# Nanobody design against an archaeal Smr domain-containing protein

The target is an Smr domain-containing protein from Archaea: MRVKKIKTNCGDFLKLDLHFLSVWQAKEKIRQHLKIAKEFRLSGLYLIHGFNNGNKIKTYIRGGSLENSLRDRGIKSNILPVKGNPGTSGILFLPSNEYCLSEI

The starting nanobody, numbered sequentially along its chain, is: QVQLVESGGGLVQAGDSLRLSCAASGRSFSDLLMGWFRQAPGKERERVASIIGDDGSTDYADSVKGRFTISRDNAKRTLYLQMNTLKPEDTAVYYCAAFDDGNRTYWGQGTQVTVSS

Folding the sequences together gives this model.
């Protein structure tokens, strides 16, 4: 399996495709990739989840649960939309560029 | 199941060059996220350089930009770090690391680089 990096104006992100996973599988992949992104000093994760009605992965990522999990684990970050891509979200590690605090 | 073995460390003078090698055994080499890290006594381990397998992108710590070059030879399953214009502050144990998606990070045993003035 290939590990992919996405270059953005907000830095380099580790790309993670979460389509067709259970919410439990998505949580575990996010956890593992957060550790790696920190170790390699990347700017965050680039999470591809989709936005269909009833999308439980998007709800976990954007609905507050992921934010609470990151805060409970002491990971200073923002969860942000990706401009022009409603099926994708970013986890941006802090501190970061001021221009990147509202979207990627 | 990836095993990493570093070599090429040693004692050199400031301004010298040195080339580190990391031989990888196991499955697919070209798909790994790989990097060089270093740790000086009493300091945290820091990233020196990284290379991603899918597009071969490289990234460097600011302290080594323009002096160090990471590269990979897929046929020999070897990661390299070419270190030019070495400085005493480059003195550290250098570690090779690899990541396989969904798996743990793999670390070598490290190779000592000592740069005297």
């Amino acid at each position: 399996m290939r590990v992919k990096k996405i270059k953005t104006n907000c830095g380099d992100f580790l790309k993670l495709d979460l389509h067709f996973l259970s919410v439990w599988q998505a949580k575990e992949k996010i956890r593992q990739h957060l550790k790696i992104a920190k170790e390699f000093r990347l700017s965050g994760l680039y999470l591809i989840h989709g936005f269909n009605n009833g999308n439980k992965i998007k709800t976990y990522i954007r609905g507050g649960s992921l934010e609470n999990s990151l805060r409970d684990r002491g990971i200073k970050s923002n969860i942000l939309p990706v401009k022009g891509n409603p099926g994708t979200s970013g986890i941006l590690f802090l501190p970061s560029n001021e221009y990147c605090l509202s979207e990627i | 199941q990836v095993q990493l073995v570093e070599s090429g460390g040693g004692l050199v003078q400031a301004g010298d060059s040195l080339r580190l090698s990391c031989a990888a055994s196991g499955r697919s080499f070209s798909d790994l996220l790989m990097g060089w890290f270093r740790q000086a006594p009493g300091k945290e381990r820091e990233r020196v350089a990284s290379i991603i397998g899918d597009d071969g992108s490289t990234d460097y710590a600011d302290s080594v930009k323009g002096r160090f070059t990471i590269s990979r030879d897929n046929a020999k399953r070897t990661l390299y770090l070419q270190m030019n214009t070495l400085k005493p502050e480059d003195t550290a144990v250098y570690y090779c690391a690899a990541f396989d998606d969904g798996n743990r990070t793999y670390w070598g045993q490290g190779t000592q680089v000592t740069v005297s003035s």

All structures and outcomes here are computed rather than measured, so read every effect on binding as a prediction.

Round 1. With F99H and D101S in the nanobody's CDR3, computed binding goes down relative to the starting design. Neither version settles into a reliable position on the target, so contacts cannot explain the drop. The start remains the running best.

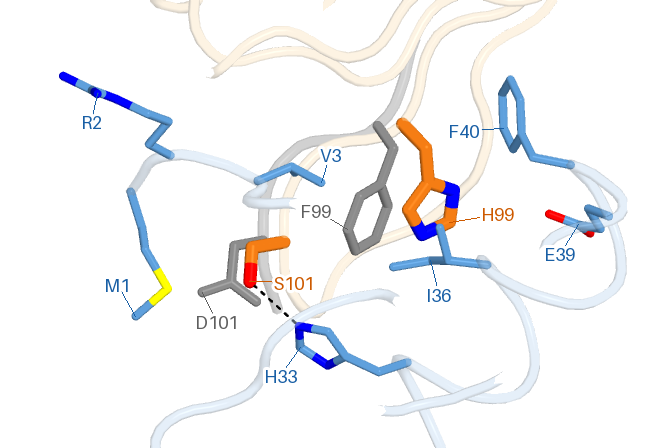
F99H and D101S near target V3, H33 and I36, with old side chains in gray, new ones in orange and target residues in blue. Only one of the repeated predictions is pictured each time, with dashes for its possible hydrogen bonds; the description keeps to bonds found in a majority of the models.

Round 2. The pair L33A in CDR1 and D54N in CDR2 underperforms in silico and is dropped. One swap shortens a hydrophobic side chain and the other removes a charge, but with docking still uncertain, neither can be singled out.

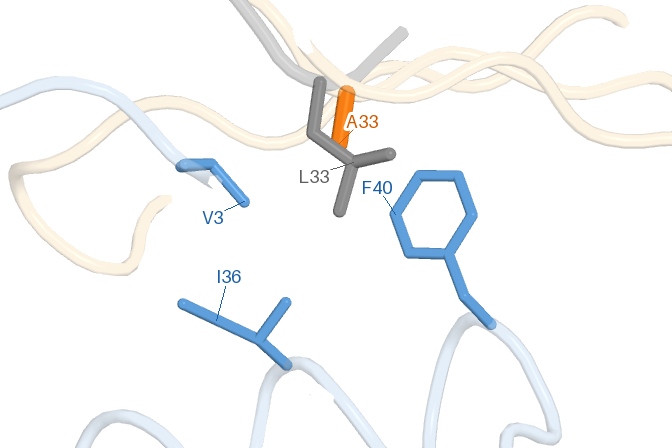
L33A with target V3, I36 and F40.

Round 3. T105L in CDR3 makes the modelled interaction stronger. The complex now has a credible arrangement, in which the new leucine rests against I36 on a target helix. Replacing a small polar side chain with a longer nonpolar one probably gives the loop a hydrophobic anchor. This becomes the running best.

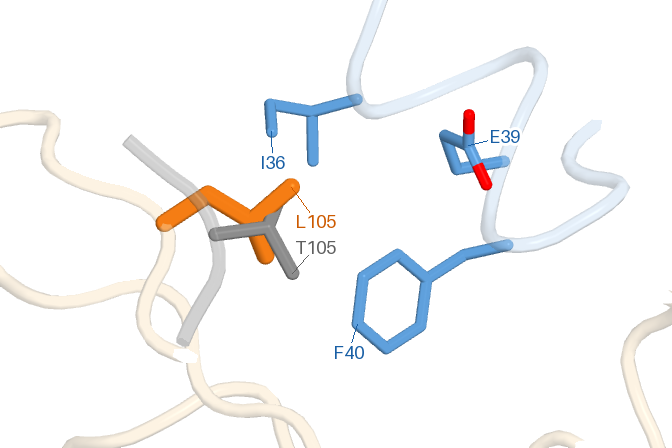
T105L with target I36, E39 and F40.

Round 4. After S57A in CDR2, computed binding falls. The serine hydrogen-bonds to K5 on a target strand, whereas alanine has no hydroxyl to offer, and the variant cannot be placed reliably. That bond likely helps position the nanobody, and S57 stays.

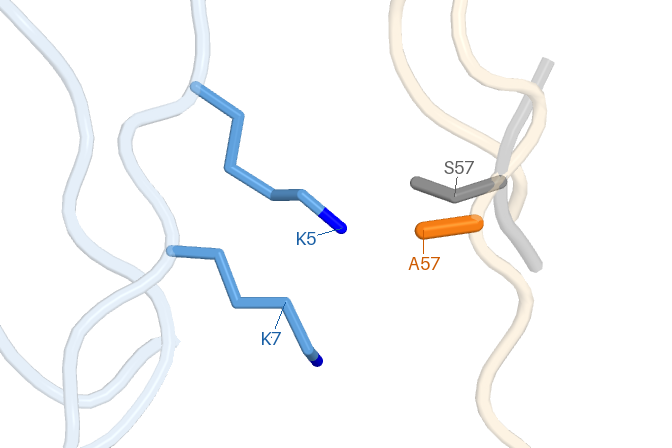
S57A with target K5 and K7.

Round 5. Two CDR2 swaps, I52V and D54F, weaken the modelled interaction. In the running best, I52 lies against target K5 and D54 against target K4; the variant has no dependable docking. A shorter side chain at 52 or the loss of an acid beside lysines could be responsible. Neither swap is kept.

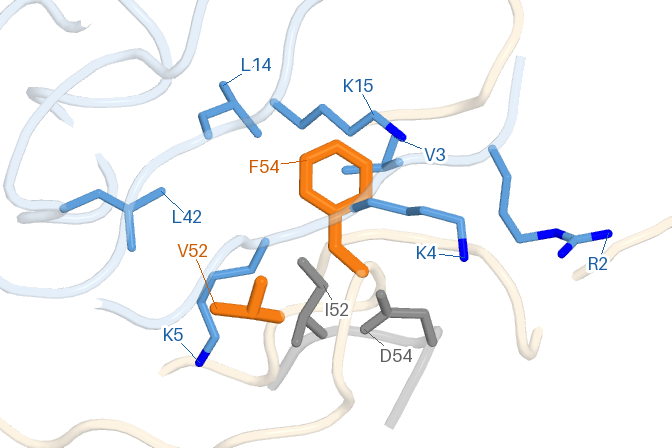
I52V and D54F laid onto the earlier design's pose, with target R2, V3, K4 and K5.

Round 6. N103H in CDR3 leaves computed binding about level. The asparagine contacts target Q32 and H33, with a backbone hydrogen bond to the first and another hydrogen bond to the second. Histidine only grazes target K29 and Q32, while binder L105 gains contact with target F40. These changes may offset each other, and the running best is unchanged.

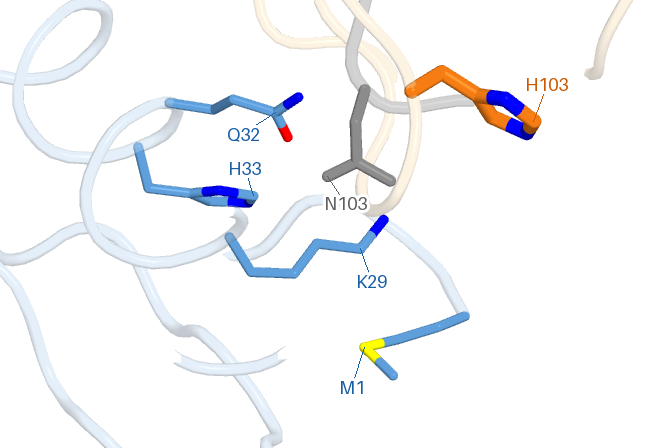
N103H with target K29, Q32 and H33.

Round 7. When G35M in CDR1 is combined with N103Y in CDR3, the modelled interaction gets much weaker. G35 sits just within reach of target F40 and N103 bonds to target Q32 and H33, but the variant has no trustworthy placement. Both swaps add bulk, so crowding is plausible at either site. Both are discarded.

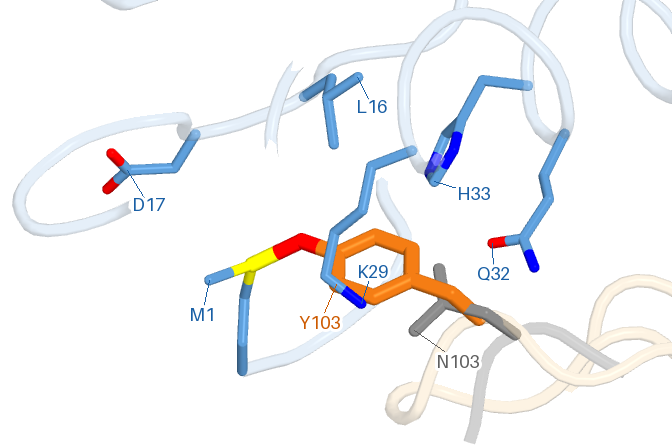
N103Y with target K29, Q32 and H33.

Round 8. D100R in CDR3 outperforms the running best in silico and is carried forward. The aspartate brushes target V3, and the arginine only skims target M1 and V3. The clearer gains are nearby: binder F99 meets target Q32, D101 forms a salt bridge with target K29, and L105 reaches target F40. Arginine may act indirectly, by changing how the loop sits.

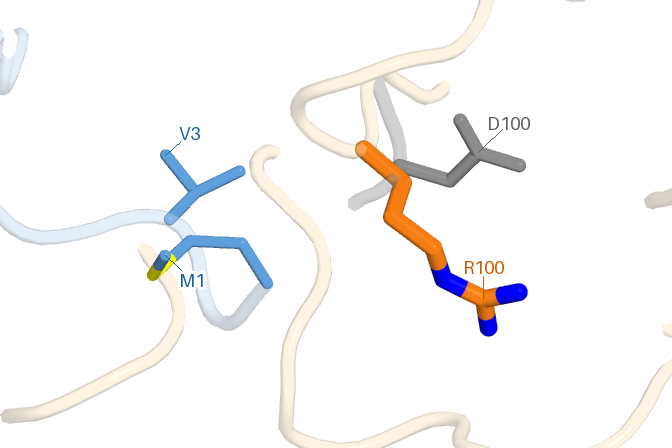
D100R with target M1 and V3.

Round 9. Computed binding goes up with L32Y in CDR1 and N103T in CDR3. Neither leucine nor tyrosine at 32 holds a lasting contact with the target, and threonine keeps the backbone hydrogen bond that asparagine makes to target Q32. The contacts do not account for the gain, and both swaps enter the running best.

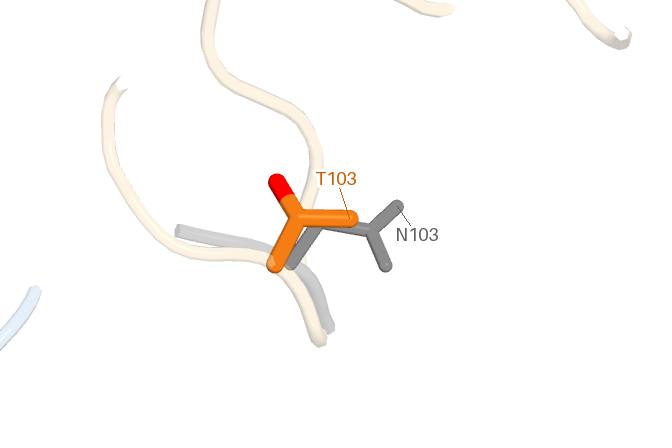
N103T, with no target residue close enough to be drawn.

Round 10. With R100I in CDR3, the modelled interaction gets weaker. The arginine by now leans on target M1, while isoleucine makes no steady contact. Binder L33 also loses target V3, framework R47 loses target F40, and D101 loses target M1. Such scattered losses suggest a shift in how the nanobody sits, and R100 is retained.

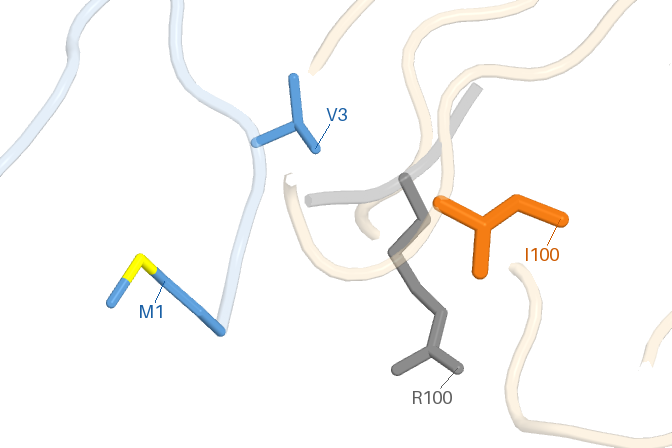
R100I with target M1 and V3.

Round 11. R100L, at the same position, underperforms in silico. Leucine gives up target M1 and only brushes V3, while binder L33 loses target V3 and the salt bridge from D101 to target K29 disappears. Hydrophobicity alone apparently cannot replace the long, charged arginine, which stays.

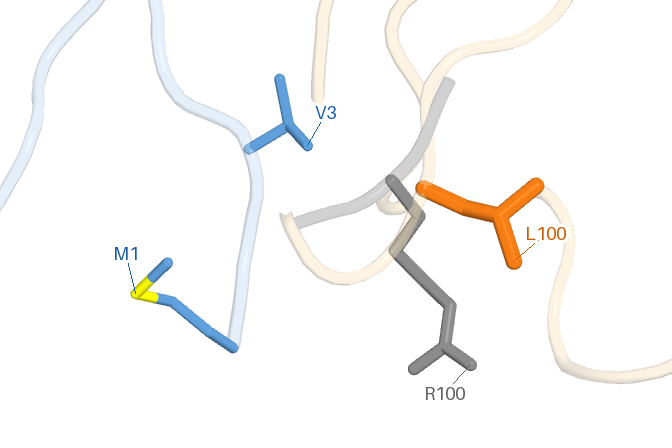
R100L with target M1 and V3.

Round 12. L105I in CDR3 lowers computed binding and is not kept. Leucine spans target I36 and F40, whereas isoleucine contacts I36 and E39. Branching closer to the backbone seems to cost the nonpolar contact with the aromatic ring, and a new hydrogen bond from binder D101 to target H33 does not make up the difference.

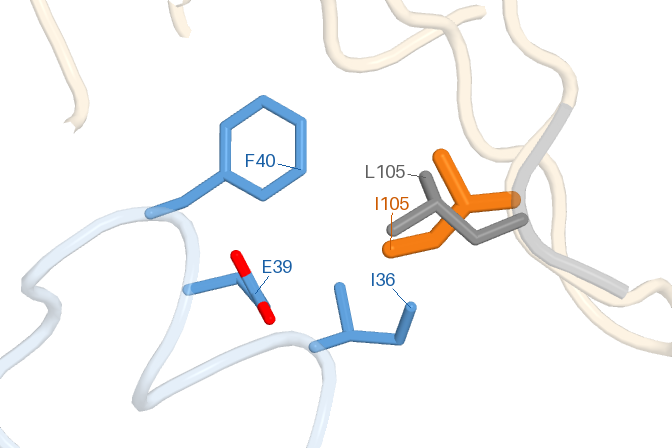
L105I with target I36, E39 and F40.

Round 13. The modelled interaction is essentially unchanged by S50N in CDR2. Serine and asparagine both lie against target F40, suggesting that either small polar residue fits there. The running best keeps S50.

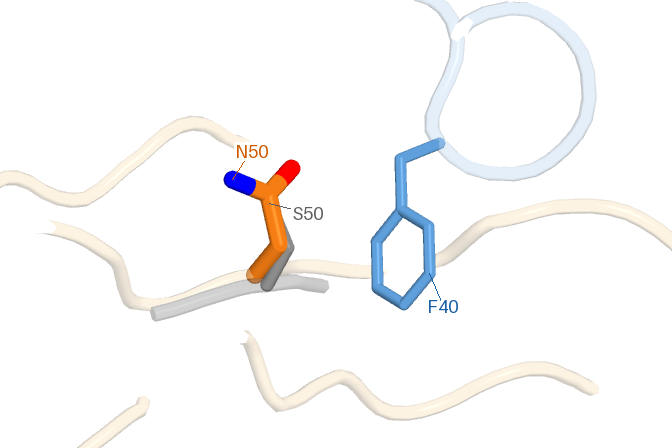
S50N with target F40.

Round 14. Together, M34L in CDR1 and F99W in CDR3 strengthen the modelled interaction, giving a new running best. Position 34 stays at the fringe of target F40. Tryptophan keeps the phenylalanine's contacts with target V3, H33 and I36 and trades Q32 for L14, while binder D101 moves from target M1 to H33. The larger ring plausibly fills this mostly hydrophobic site better, though its effect is not separated from that of M34L.

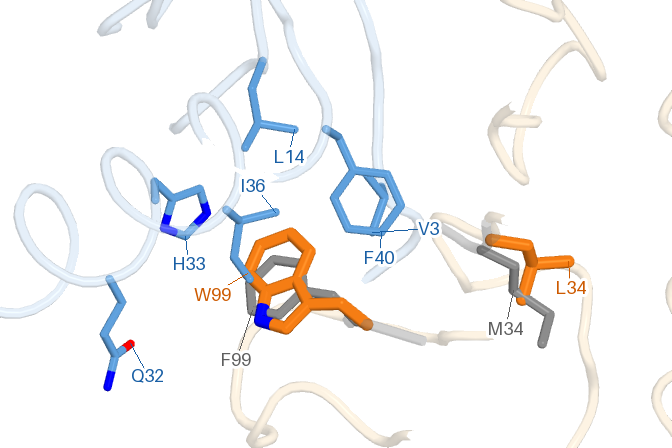
F99W and M34L with target V3, L14, H33, I36 and F40.

Round 15. G35L in CDR1 sends computed binding sharply down. Leucine presses against target F40, which glycine only grazes, but binder D31 loses its salt bridge to target R2, and framework F37 and R47 lose target E39 and F40, respectively. The added side chain probably props the surfaces apart, which would also fit the result with G35M in round 7. Glycine stays.

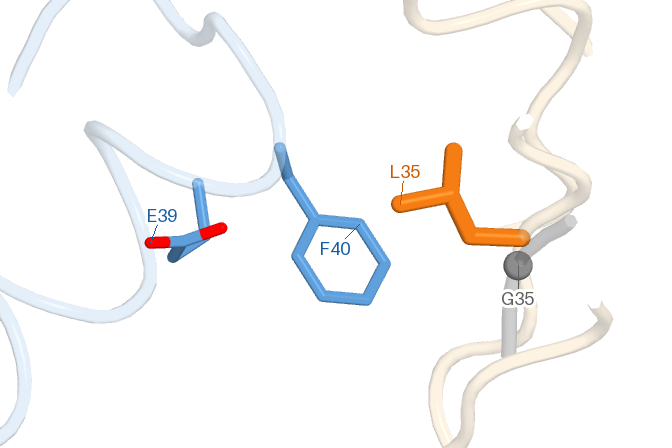
G35L with target E39 and F40.

Round 16. R100S in CDR3 underperforms the running best in silico and is dropped. Where arginine lightly touches target M1 and V3, serine hydrogen-bonds to the M1 backbone, but binder D101 loses contact with target H33. As with isoleucine and leucine, the cost may lie in how the neighboring residues are positioned.

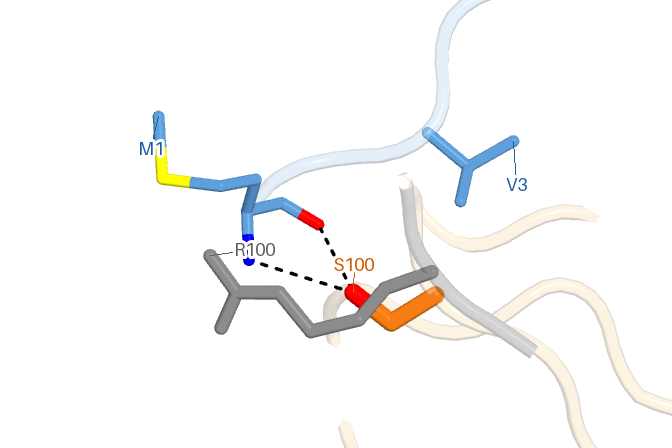
R100S with target M1 and V3.

Round 17. With W99F and L105V in CDR3, the modelled interaction gets far weaker. Phenylalanine contacts target Q32 in place of L14, and valine keeps target I36 but loses F40. Binder D101 gains contact with target M1 and a hydrogen bond to H33, and T103 gains a backbone hydrogen bond to target Q32. These additions apparently cannot offset shrinking two hydrophobic side chains, though each swap's share is unknown. Neither is kept.

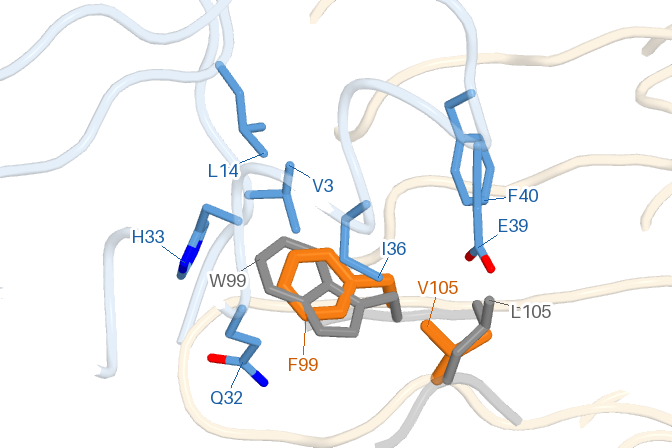
W99F and L105V with target V3, L14, H33, I36 and F40.

The best design overall comes from round 14 and carries L32Y, M34L, F99W, D100R, N103T and T105L. It far outperforms the start in silico, and its interface is predicted with confidence.

Its sequence is: QVQLVESGGGLVQAGDSLRLSCAASGRSFSDYLLGWFRQAPGKERERVASIIGDDGSTDYADSVKGRFTISRDNAKRTLYLQMNTLKPEDTAVYYCAAWRDGTRLYWGQGTQVTVSS

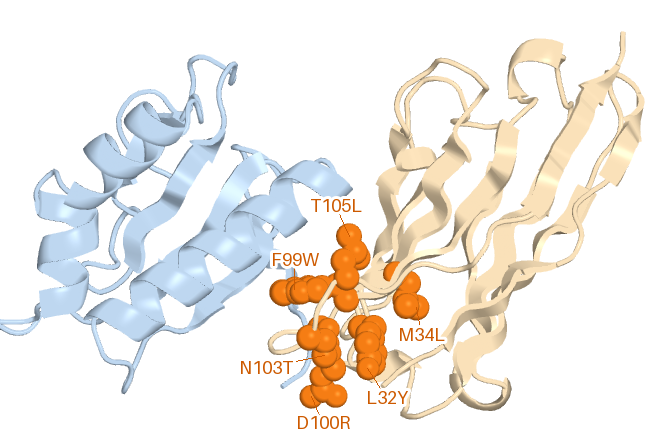
The final complex, with the target in pale blue, the nanobody in pale orange and side chains that differ from the start as orange spheres.

Against this target, the predictions favor a well-fitted hydrophobic center. A large aromatic at binder position 99, tryptophan in the best design, covers target V3, L14, H33 and I36, and leucine at 105 spans target I36 and F40. Binder L33, F37, R47 and S50 also surround target F40, and I52 lies against target V3 and K5.

Around that center, the models favor polar partners for the target's basic residues. Binder D31 forms a salt bridge with target R2 and a backbone hydrogen bond with V3, D54 lies against target R2, S57 hydrogen-bonds to target K5, and D101 pairs with target K29. Arginine is the preferred residue tried at binder position 100, despite little direct contact, while positions 50 and 103 tolerate some polar substitutions.

The predictions argue against bulk at binder position 35, removing the hydroxyl at 57, isoleucine, leucine or serine in place of R100, and side chains at 105 that branch next to the backbone. A new local contact tends not to help computed binding when established contacts are lost along with it.